# Design review: a minibinder against SsuB

Target sequence: MNARLDMTGAGGMGGMGGITPTEAVFASIEDVSKIYPPRGKNGETVALEAVSCAFDAGQLVSLLGPSGCGKTTLLRIVAGLTKSTTGVVKIHGKAISGPQRDFGFVFQSANLMPWRNVLANVMFPMEILGKADKAAKTRAHELLTLVGLDAFTSARPHELSGGMQQRVALCRALIHAPRLLLMDEPFGALDDFTRMEMHDLLLSVREHTRAAVMFVTHSISEAVYLSDEVLVFSKRPAKIAERITIDFPYPRSQELRFTPKFTAYEHQASTALGVVK

Starting binder, 71 residues: MSEDGLFGLTKSELRKALKKLLKKSKDPQEKKMLRDALKKLDKVKKMRDPNIGKIIFENVFGEKVELPFDQ

Here is the predicted structure of the unmutated complex.
């Protein structure tokens, strides 16, 4: 039975505030370190140092830290794309050794197949699984409607804006009904207005699909707006400097950004990052 | 770890899926991608081999797997 570090108590699972839920823990990262061997004149690089955390099913947890701090390395270890040097990642108590069926992935580049239209891009994982039947196509249309692309099913990727391409990638990541959605700065290439629209879309998609979300970002406002919990990472070697529980009710709106409570969370995150005092 | 691979498919099941897609594909770029994935899959000794994940992510999702992913 694996328990979270610093999470002890009885009863509740919200906020992760000192309670160790035995049956609610969905994912655990246990003493994970990552060391890259020396390269050129650089000595070995310690990207992650004994990182431990856990999160519950259906939660959105952001990894917030400076560029190059190791957040992406941790996400890739959780994804099974990179092996940790020490430690283990468990999903439902089972150690992972590679990408899992329960994962959906959204990266900064949408990586759509340019020879496929929107619907065919979304359906591709189901074709691999041998489950590209009528039910899967119905689900693809439902997801595309959810993200506002129901009129674009026959469009080619080059006919879409960057924000629209990311919406297609999100649908593709969700078509096989994953329980964990892994997102690596997924909106970093978008303008401010489009990014705000994608934030609201992600929250709506999360509510609809109930997937847990692990969201890597260096944007403080993005982390505070989207998350149930923000894990603030130090500079390399990355450690968890602070854990911030975000107590905003759902549904959230962009008006939150202008509230004293939102500003207080941003200040707490900024202090933990060492960019303010 | 069991014989679970990407999306819970065995090596044989994944090969069959890729061959079916190759047969259906009308696009030269997709055919090239699928043929390359099949060649790489044939070199995998075990389904748990980390190279299975790399083959799928590089050839299906377009995302490069970072080095060093060697176990």
């Amino acid at each position: 039975m694996n328990a979270r570090l610093d999470m002890t108590g009885a009863g509740g699972m919200g906020g992760m505030g000192g309670i160790t839920p035995t049956e609610a823990v969905f994912a655990s990262i246990e003493d994970v370190s990552k060391i890259y061997p020396p390269r050129g004149k650089n000595g070995e690089t310690v990207a992650l140092e004994a990182v431990s955390c856990a999160f519950d099913a259906g939660q959105l947890v952001s990894l917030l830290g400076p560029s190059g701090c190791g957040k992406t390395t941790l996400l890739r270890i959780v994804a099974g794309l990179t092996k940790s040097t020490t430690g283990v990642v468990k999903i439902h108590g089972k150690a992972i050794s590679g990408p899992q069926r329960d994962f959906g992935f959204v990266f900064q580049s949408a990586n759509l197949m340019p020879w496929r239209n929107v619907l065919a891009n979304v359906m591709f994982p189901m074709e691999i699984l041998g489950k590209a039947d009528k039910a899967a196509k119905t689900r693809a249309h439902e997801l595309l409607t959810l993200v506002g692309l129901d009129a674009f099913t026959s469009a080619r990727p080059h006919e879409l804006s960057g924000g629209m391409q990311q919406r297609v990638a999100l649908c593709r990541a969700l078509i096989h009904a994953p329980r964990l959605l892994l997102m690596d700065e997924p909106f970093g290439a978008l303008d401010d207005f489009t990014r705000m629209e994608m934030h609201d879309l992600l929250l709506s998609v999360r509510e609809h699909t109930r997937a847990a979300v692990m969201f890597v970002t260096h944007s403080i406002s993005e982390a505070v707006y989207l998350s149930d919990e923000v894990l603030v990472f130090s500079k390399r070697p990355a450690k968890i400097a602070e854990r911030i529980t975000i107590d905003f009710p759902y549904p959230r709106s962009q008006e939150l950004r202008f509230t004293p409570k939102f500003t207080a969370y941003e200040h707490q995150a900024s202090t933990a990052l060492g960019v303010v005092k | 770890m069991s014989e679970d691979g990407l999306f819970g498919l065995t090596k044989s099941e994944l090969r069959k899926a890729l061959k079916k897609l190759l047969k259906k594909s009308k696009d030269p770029q997709e055919k090239k991608m699928l043929r390359d994935a099949l060649k790489k899959l044939d070199k995998v000794k075990k389904m748990r081999d980390p190279n299975i994940g790399k083959i799928i992510f590089e050839n299906v999702f377009g995302e490069k797997v970072e080095l060093p992913f060697d176990q």

The target was the bacterial aliphatic sulfonates import ATP-binding protein SsuB. The site combined a largely nonpolar helical patch (F124, P125, I128, L129), strand residues F105 and F107 beside loop residue L81, and W115 on another loop. Target arginines R76, R116 and R172 added positive charge. The starting binder met this surface with three helices and the adjoining loops.

Nothing here was measured: all structures and binding effects were computational predictions.

## 1. Helix 3

Predicted affinity after I56V, V60I and F61Y together was reduced, and the starting design remained the running best. In helix 3 of the binder, V60 had rested on target F124 and F61 on target R172, while I56 had no steady partner. The changes were conservative, removing a carbon, adding a carbon and adding a hydroxyl, respectively. Yet the mutant could not be placed reliably, leaving no contacts to explain the loss.

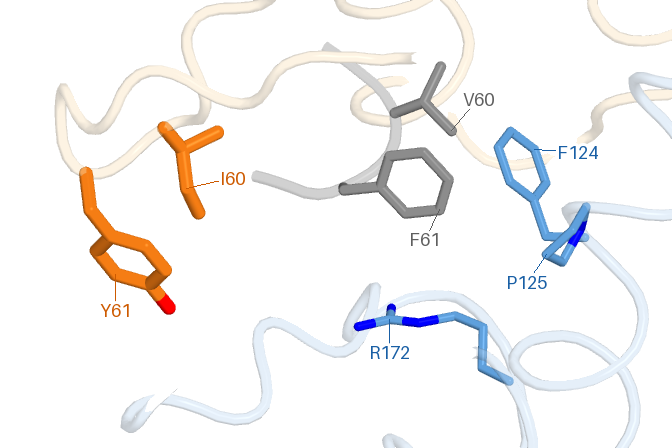
F61Y and V60I are overlaid on the earlier pose near target F124, P125 and R172, with old side chains gray, new ones orange and target residues blue. Throughout, dashed lines are the polar contacts of just the one model drawn; the discussion ignores those that don't recur across predictions.

## 2. Helices 2 and 3 and the tail

Adding E30P, F57M and F69P was expected to weaken binding, so none was kept. Binder E30 in helix 2 had packed against and hydrogen-bonded to target W115 and formed a salt bridge with R116. Binder F57 in helix 3 had covered target L81, F105 and F107, and F69 in the C-terminal tail had touched G80 and T82.

No dependable pose emerged. Proline could supply neither of E30's polar bonds and may have disrupted the helix, although the two lost aromatic rings were also plausible causes.

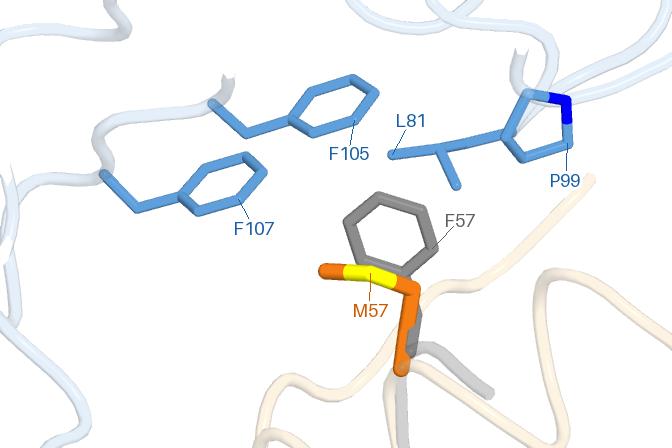
F57M is overlaid on the earlier pose beside target L81, P99, F105 and F107.

## 3. Two loops and helix 2

Carrying F7Y, Q29L and E63R, the modelled complex appeared about as stable as the running best, which stayed in place. In the binder's N-terminal loop, Y7 kept phenylalanine's contacts with target P125, I128, L129 and H176. Binder L29 lay on target W115 as glutamine had.

In the loop after helix 3, R63 still packed on target F107 but replaced a salt bridge to R76 with two neighbouring positive charges. The pose shifted, binder K64 lost its backbone hydrogen bond to R76, and binder F69 reached target Y36. Either the salt bridge mattered little or other changes offset its loss.

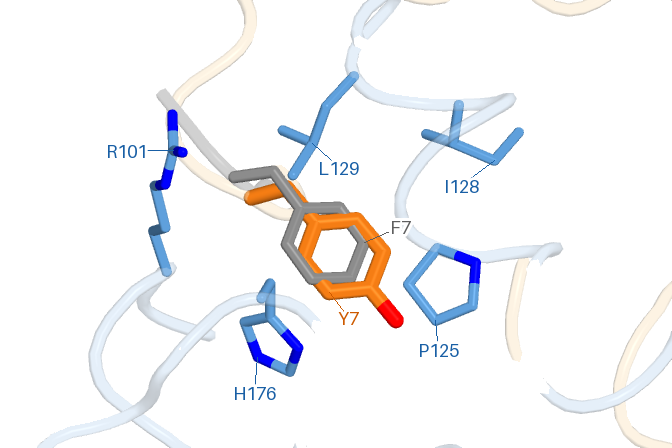
F7Y is shown with target R101, P125, I128, L129 and H176.

## 4. The N-terminus, helix 2 and position 63

Under M1F, M33V and E63S, predicted affinity went up, making this mutant the running best. Binder F1 reached target K94, where methionine had made no steady contact, and the shorter V33 still packed on target W115. Binder S63 gave up the R76 salt bridge, stayed against target F107 and gained a hydrogen bond to N111.

As the pose shifted, binder V60 picked up target M113 and binder F61 picked up F124, while binder V65 left L81. The new seating of helix 3 may have helped, but no single change could be credited.

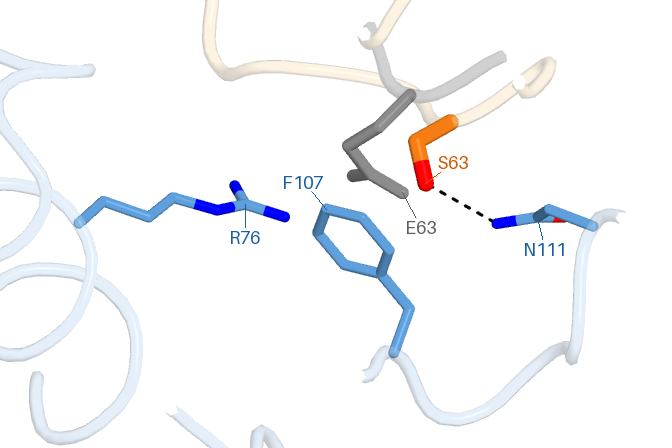
E63S is shown with target R76, F107 and N111.

## 5. Aromatics in helices 2 and 3

When L34F and F61Y were tried, binding rose according to the model, and both were carried forward. Binder L34 in helix 2 had no steady target contact, whereas the larger F34 reached target F124. Binder Y61 kept phenylalanine's packing on F124 and R172, and binder V60 lost its contact with M113. A further ring against F124 was the most visible explanation, though the two changes were not separated.

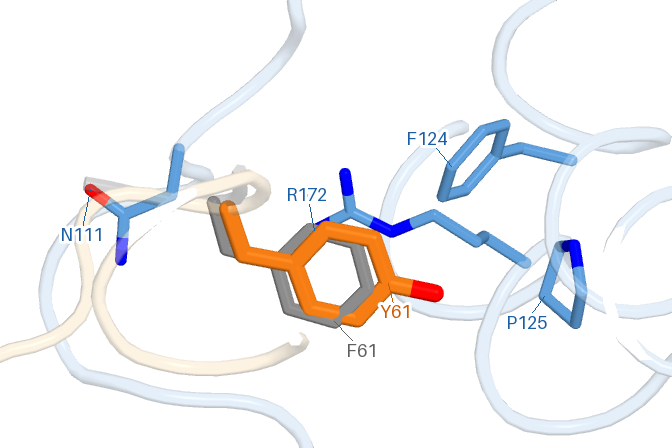
F61Y is shown with target N111, F124, P125 and R172.

## 6. Three exchanges of charge and hydrophobicity

Predicted binding by the F7D, E30I and E66F mutant trailed far behind the running best, and it was dropped. Binder F7 had lain against target P125, L129 and H176, a largely nonpolar surface ill suited to aspartate. Isoleucine at binder position 30 could not reproduce glutamate's bonds to target W115 and R116. Binder E66, in the tail, had only grazed target R76. The mutant had no trustworthy pose, so the first two changes were suspects on chemical grounds alone.

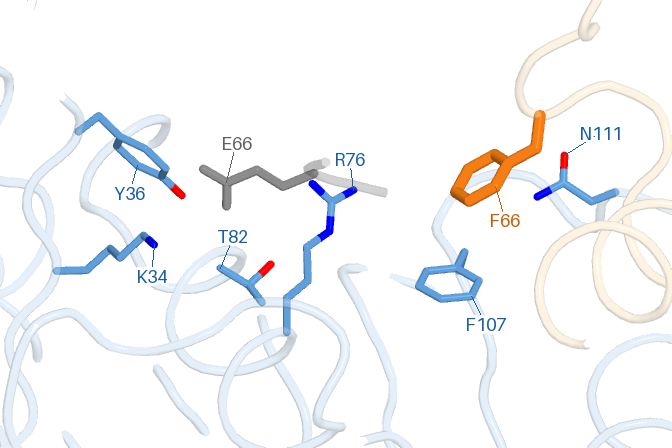
E66F is overlaid on the earlier pose among target K34, Y36, R76, T82, F107 and N111.

## 7. The N-terminus and position 56

Computed affinity after F1M and I56V was reduced, and neither was kept. Binder F1 no longer held a steady target contact in the running best, and M1 made none either. Binder V56 brushed target I128, as isoleucine had. Elsewhere, binder G5 gained a backbone hydrogen bond with target R101, while binder L14 lost its packing on I128. The smaller valine may have loosened the helices around I128, but the changed residues' own contacts did not explain the decline.

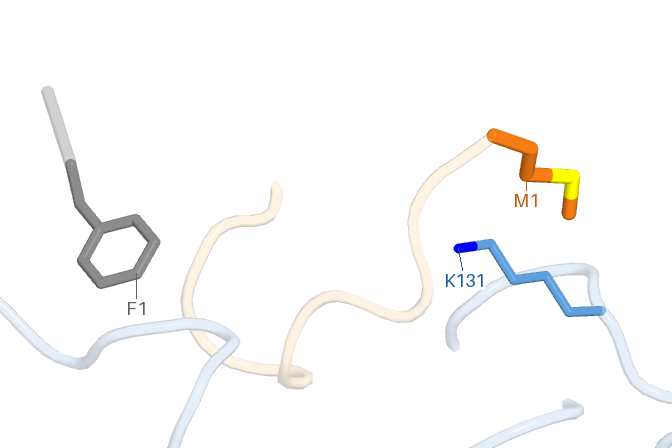
F1M is shown near target K131, with the old binder overlaid on the new pose.

## 8. Helix 1 and the tail

Adding A17L, K64Q and E66L was predicted to make binding much weaker, leaving the running best unchanged. Binder A17 in helix 1 had packed directly on target I128, so leucine may have been too bulky for the gap. Binder K64 and E66 had made only glancing contact with target R76, and both lost their charges. With no reliable placement of the mutant, crowding remained a hypothesis.

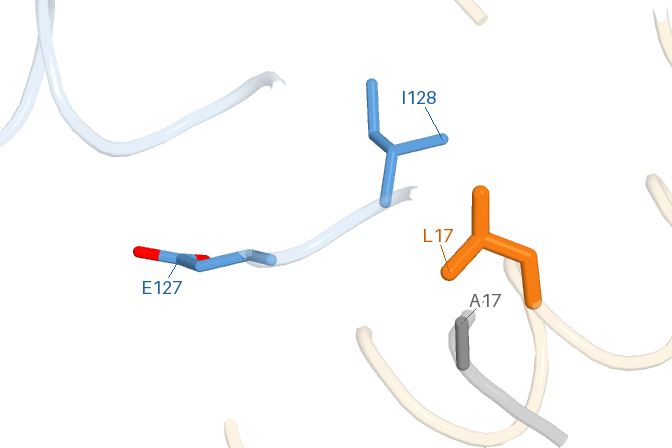
A17L is shown with target E127 and I128.

## 9. The N-terminus and position 60

Carrying F1M and V60I, the predicted complex appeared roughly as stable as the running best and did not replace it. Binder position 1 again lacked a steady partner, and I60 packed on target F124 just as valine had. The extra carbon found nothing new. Since F1M seemed tolerated here, I56V became the likelier cause of the decline in mutant 7.

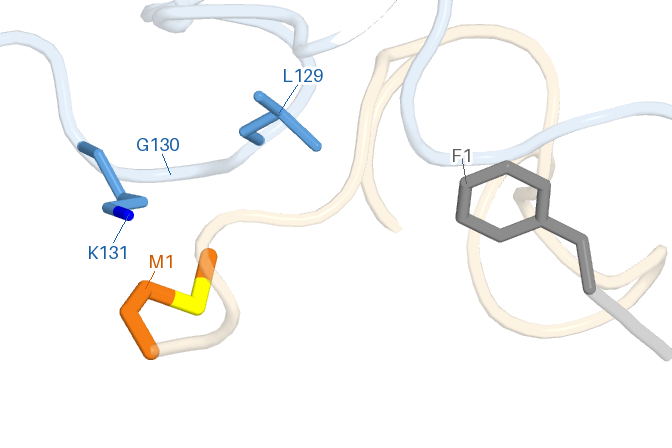
F1M is shown near target L129, G130 and K131, with the old binder overlaid on the new pose.

## 10. The rings of helix 3

Under F57L and Y61H, modelled affinity went down sharply, and both were discarded. Binder F57 had spanned target L81, F105 and F107, but L57 merely skimmed F124. Binder Y61 had packed on target F124 and R172, whereas the smaller, more polar H61 had no steady contact. The binder adopted a different pose altogether, suggesting that one or both large rings had anchored helix 3.

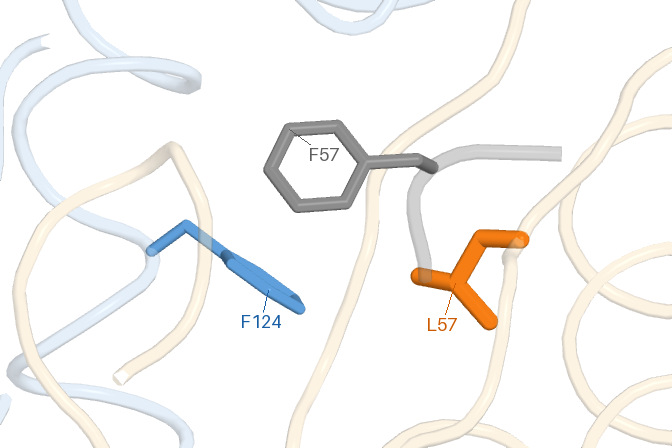
F57L is shown near target F124, with the old binder overlaid on the new pose.

## 11. Helix 1 and the end of the tail

With A17K, P68L and F69W, binding dropped steeply in the model, so the running best stood. Alanine's packing on target I128 gave way to faint contacts between binder K17 and target I128, L129 and G130. Binder positions 68 and 69 had no steady partners before or after.

The pose shifted, separating binder L9 from target L129 and binder Y61 from F124, and breaking the hydrogen bond from binder S63 to N111. A long, charged side chain at position 17 plausibly displaced the binder, although the tail changes could have contributed.

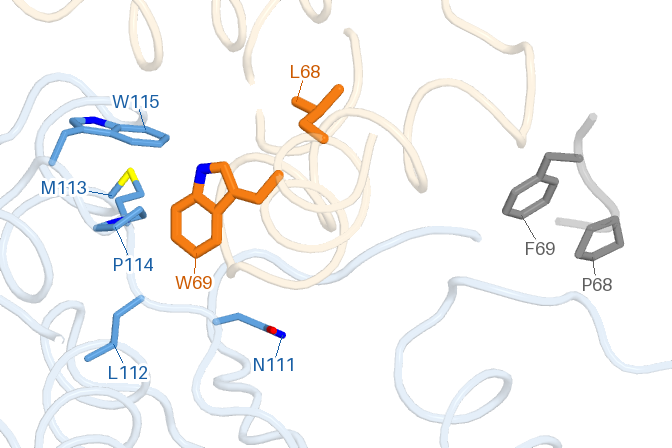
F69W and P68L are shown with target N111, L112, M113, P114 and W115, with the old binder overlaid on the new pose.

## 12. The N-terminal loop and helix 1

Computed binding by the D4L, L6M and A17E mutant fell far short of the running best, and it was set aside. Binder position 4 traded a hydrogen bond to target S97 for packing on F124. Position 6 moved from target P99 to L81 and gained a backbone hydrogen bond with R101.

Binder E17 still packed on target I128, but brought a charge to a nonpolar side chain. In the shifted pose, binder L9 lost target L129 and binder F57 lost F105. The loop's new contacts evidently did not compensate.

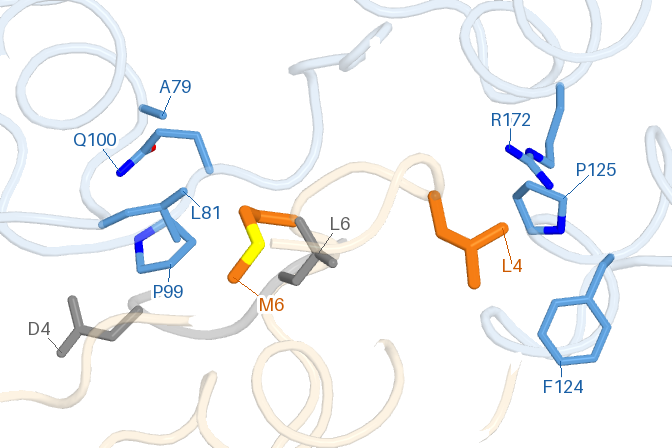
L6M and D4L are shown with target A79, L81, P99, Q100, F124, P125 and R172.

## 13. Positions 7, 17 and 64

Predicted affinity after F7W, A17L and K64M was greatly reduced, and none was retained. Binder F7 had fitted against target P125, L129 and H176, and A17 against neighbouring I128, so two side chains grew at the same patch. Binder K64 had been only loosely near target R76. The mutant's pose was unresolved. Every replacement of A17 had now accompanied a large predicted loss, consistent with limited room there, though each came with other changes.

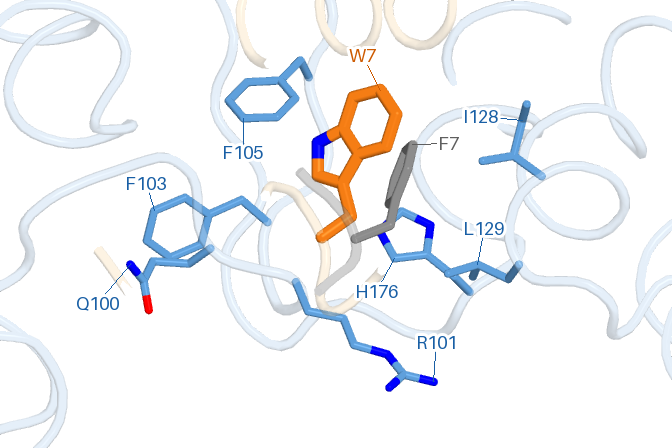
F7W is overlaid on the earlier pose among target Q100, R101, F103, F105, I128, L129 and H176.

## 14. Positions 7, 18 and 64

Adding F7M, L18V and K64D was expected to weaken binding greatly, and the running best was kept. Binder M7 left target P125, L129 and H176 and only brushed Q100 and R101. Binder V18 in helix 1 remained marginal to target I128, and binder D64 stayed marginal to R76 despite its complementary charge. The clearest loss was the ring at position 7, which flexible methionine apparently could not replace.

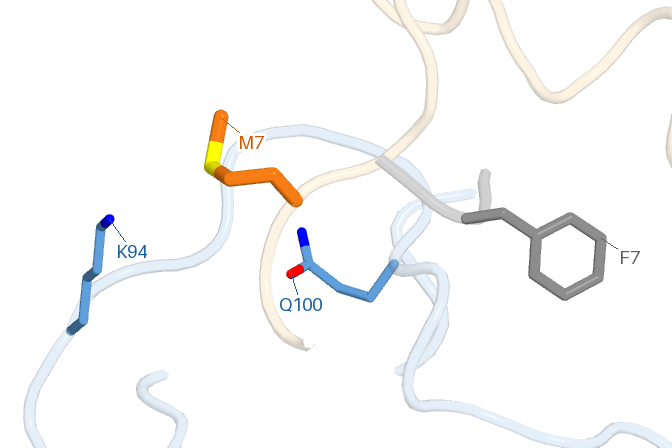
F7M is shown near target K94 and Q100, with the old binder overlaid on the new pose.

## 15. Helix 3 and the following loop

Carrying N59L, V60I and S63E, the modelled complex appeared far more stable than the running best and replaced it. Binder L59 lightly touched target F124 and I128, where asparagine had no steady contact. Binder I60 extended its packing from F124 to P125 and R172, adding a backbone hydrogen bond to R172. The restored E63 kept serine's contacts with target F107 and N111.

Binder Y61 left target F124 to pack on F105 and F107 and hydrogen-bond to the F105 backbone, a bond that phenylalanine's side chain could not make. Binder L9 lost target L129, and binder L21 lost I128. Because V60I had brought no evident gain in mutant 9, the benefit probably depended on its companions reseating helix 3.

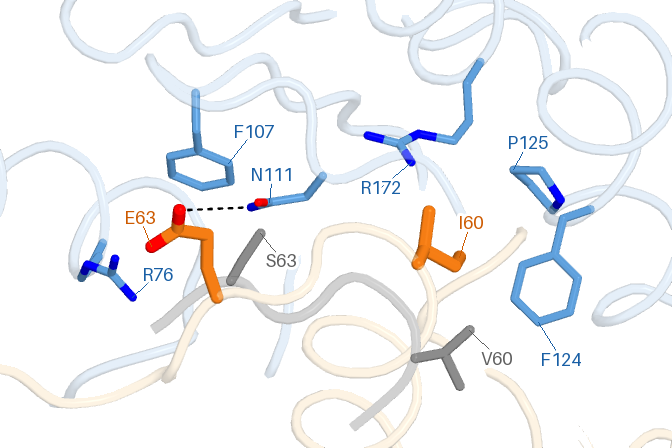
V60I and S63E are shown with target R76, F107, N111, F124, P125 and R172, with the old binder overlaid on the new pose.

## The final design

Mutant 15 was the overall best, with a confidently modelled interface and much stronger predicted binding than the start. It carried M1F, M33V, L34F, N59L, V60I and F61Y, with position 63 back to glutamate.

Final binder: FSEDGLFGLTKSELRKALKKLLKKSKDPQEKKVFRDALKKLDKVKKMRDPNIGKIIFELIYGEKVELPFDQ

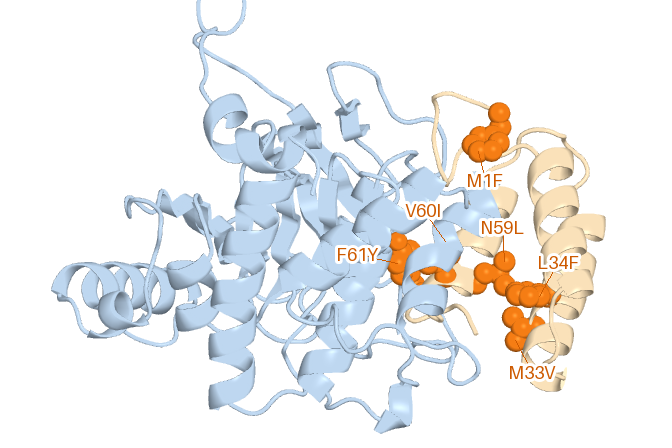
The final complex is shown with the target pale blue, the binder pale orange and side chains that differ from the start as orange spheres.

## What the predictions favored

The predictions favored nonpolar cover for the target's helical patch. Binder L21, F34 and I60 met target F124, while L6, L9, L14, A17 and I56 surrounded I128. On the target's strands, they favored large binder rings: F57 against L81, F105 and F107, and Y61 with a hydroxyl available to the F105 backbone. Binder position 7 fared best as phenylalanine, with tyrosine apparently tolerated. In the final model, F7 lay on target P99, Q100 and F105, and L6 had taken over L129 and H176.

Polar contacts completed the interface. Binder E30 bonded to target W115 and R116, with D27, Q29 and V33 also packing on W115. Binder position 63 reached target N111 as either serine or glutamate, and K64 made a backbone hydrogen bond to R76.

The predictions disfavored bulk or charge at binder position 17, aspartate, methionine or tryptophan at 7, loss of the ring at 57, histidine at 61, valine at 56, and replacement of E30 or K64. Each of those warnings came from mutants with several changes, so they marked likely constraints whose individual effects remained uncertain.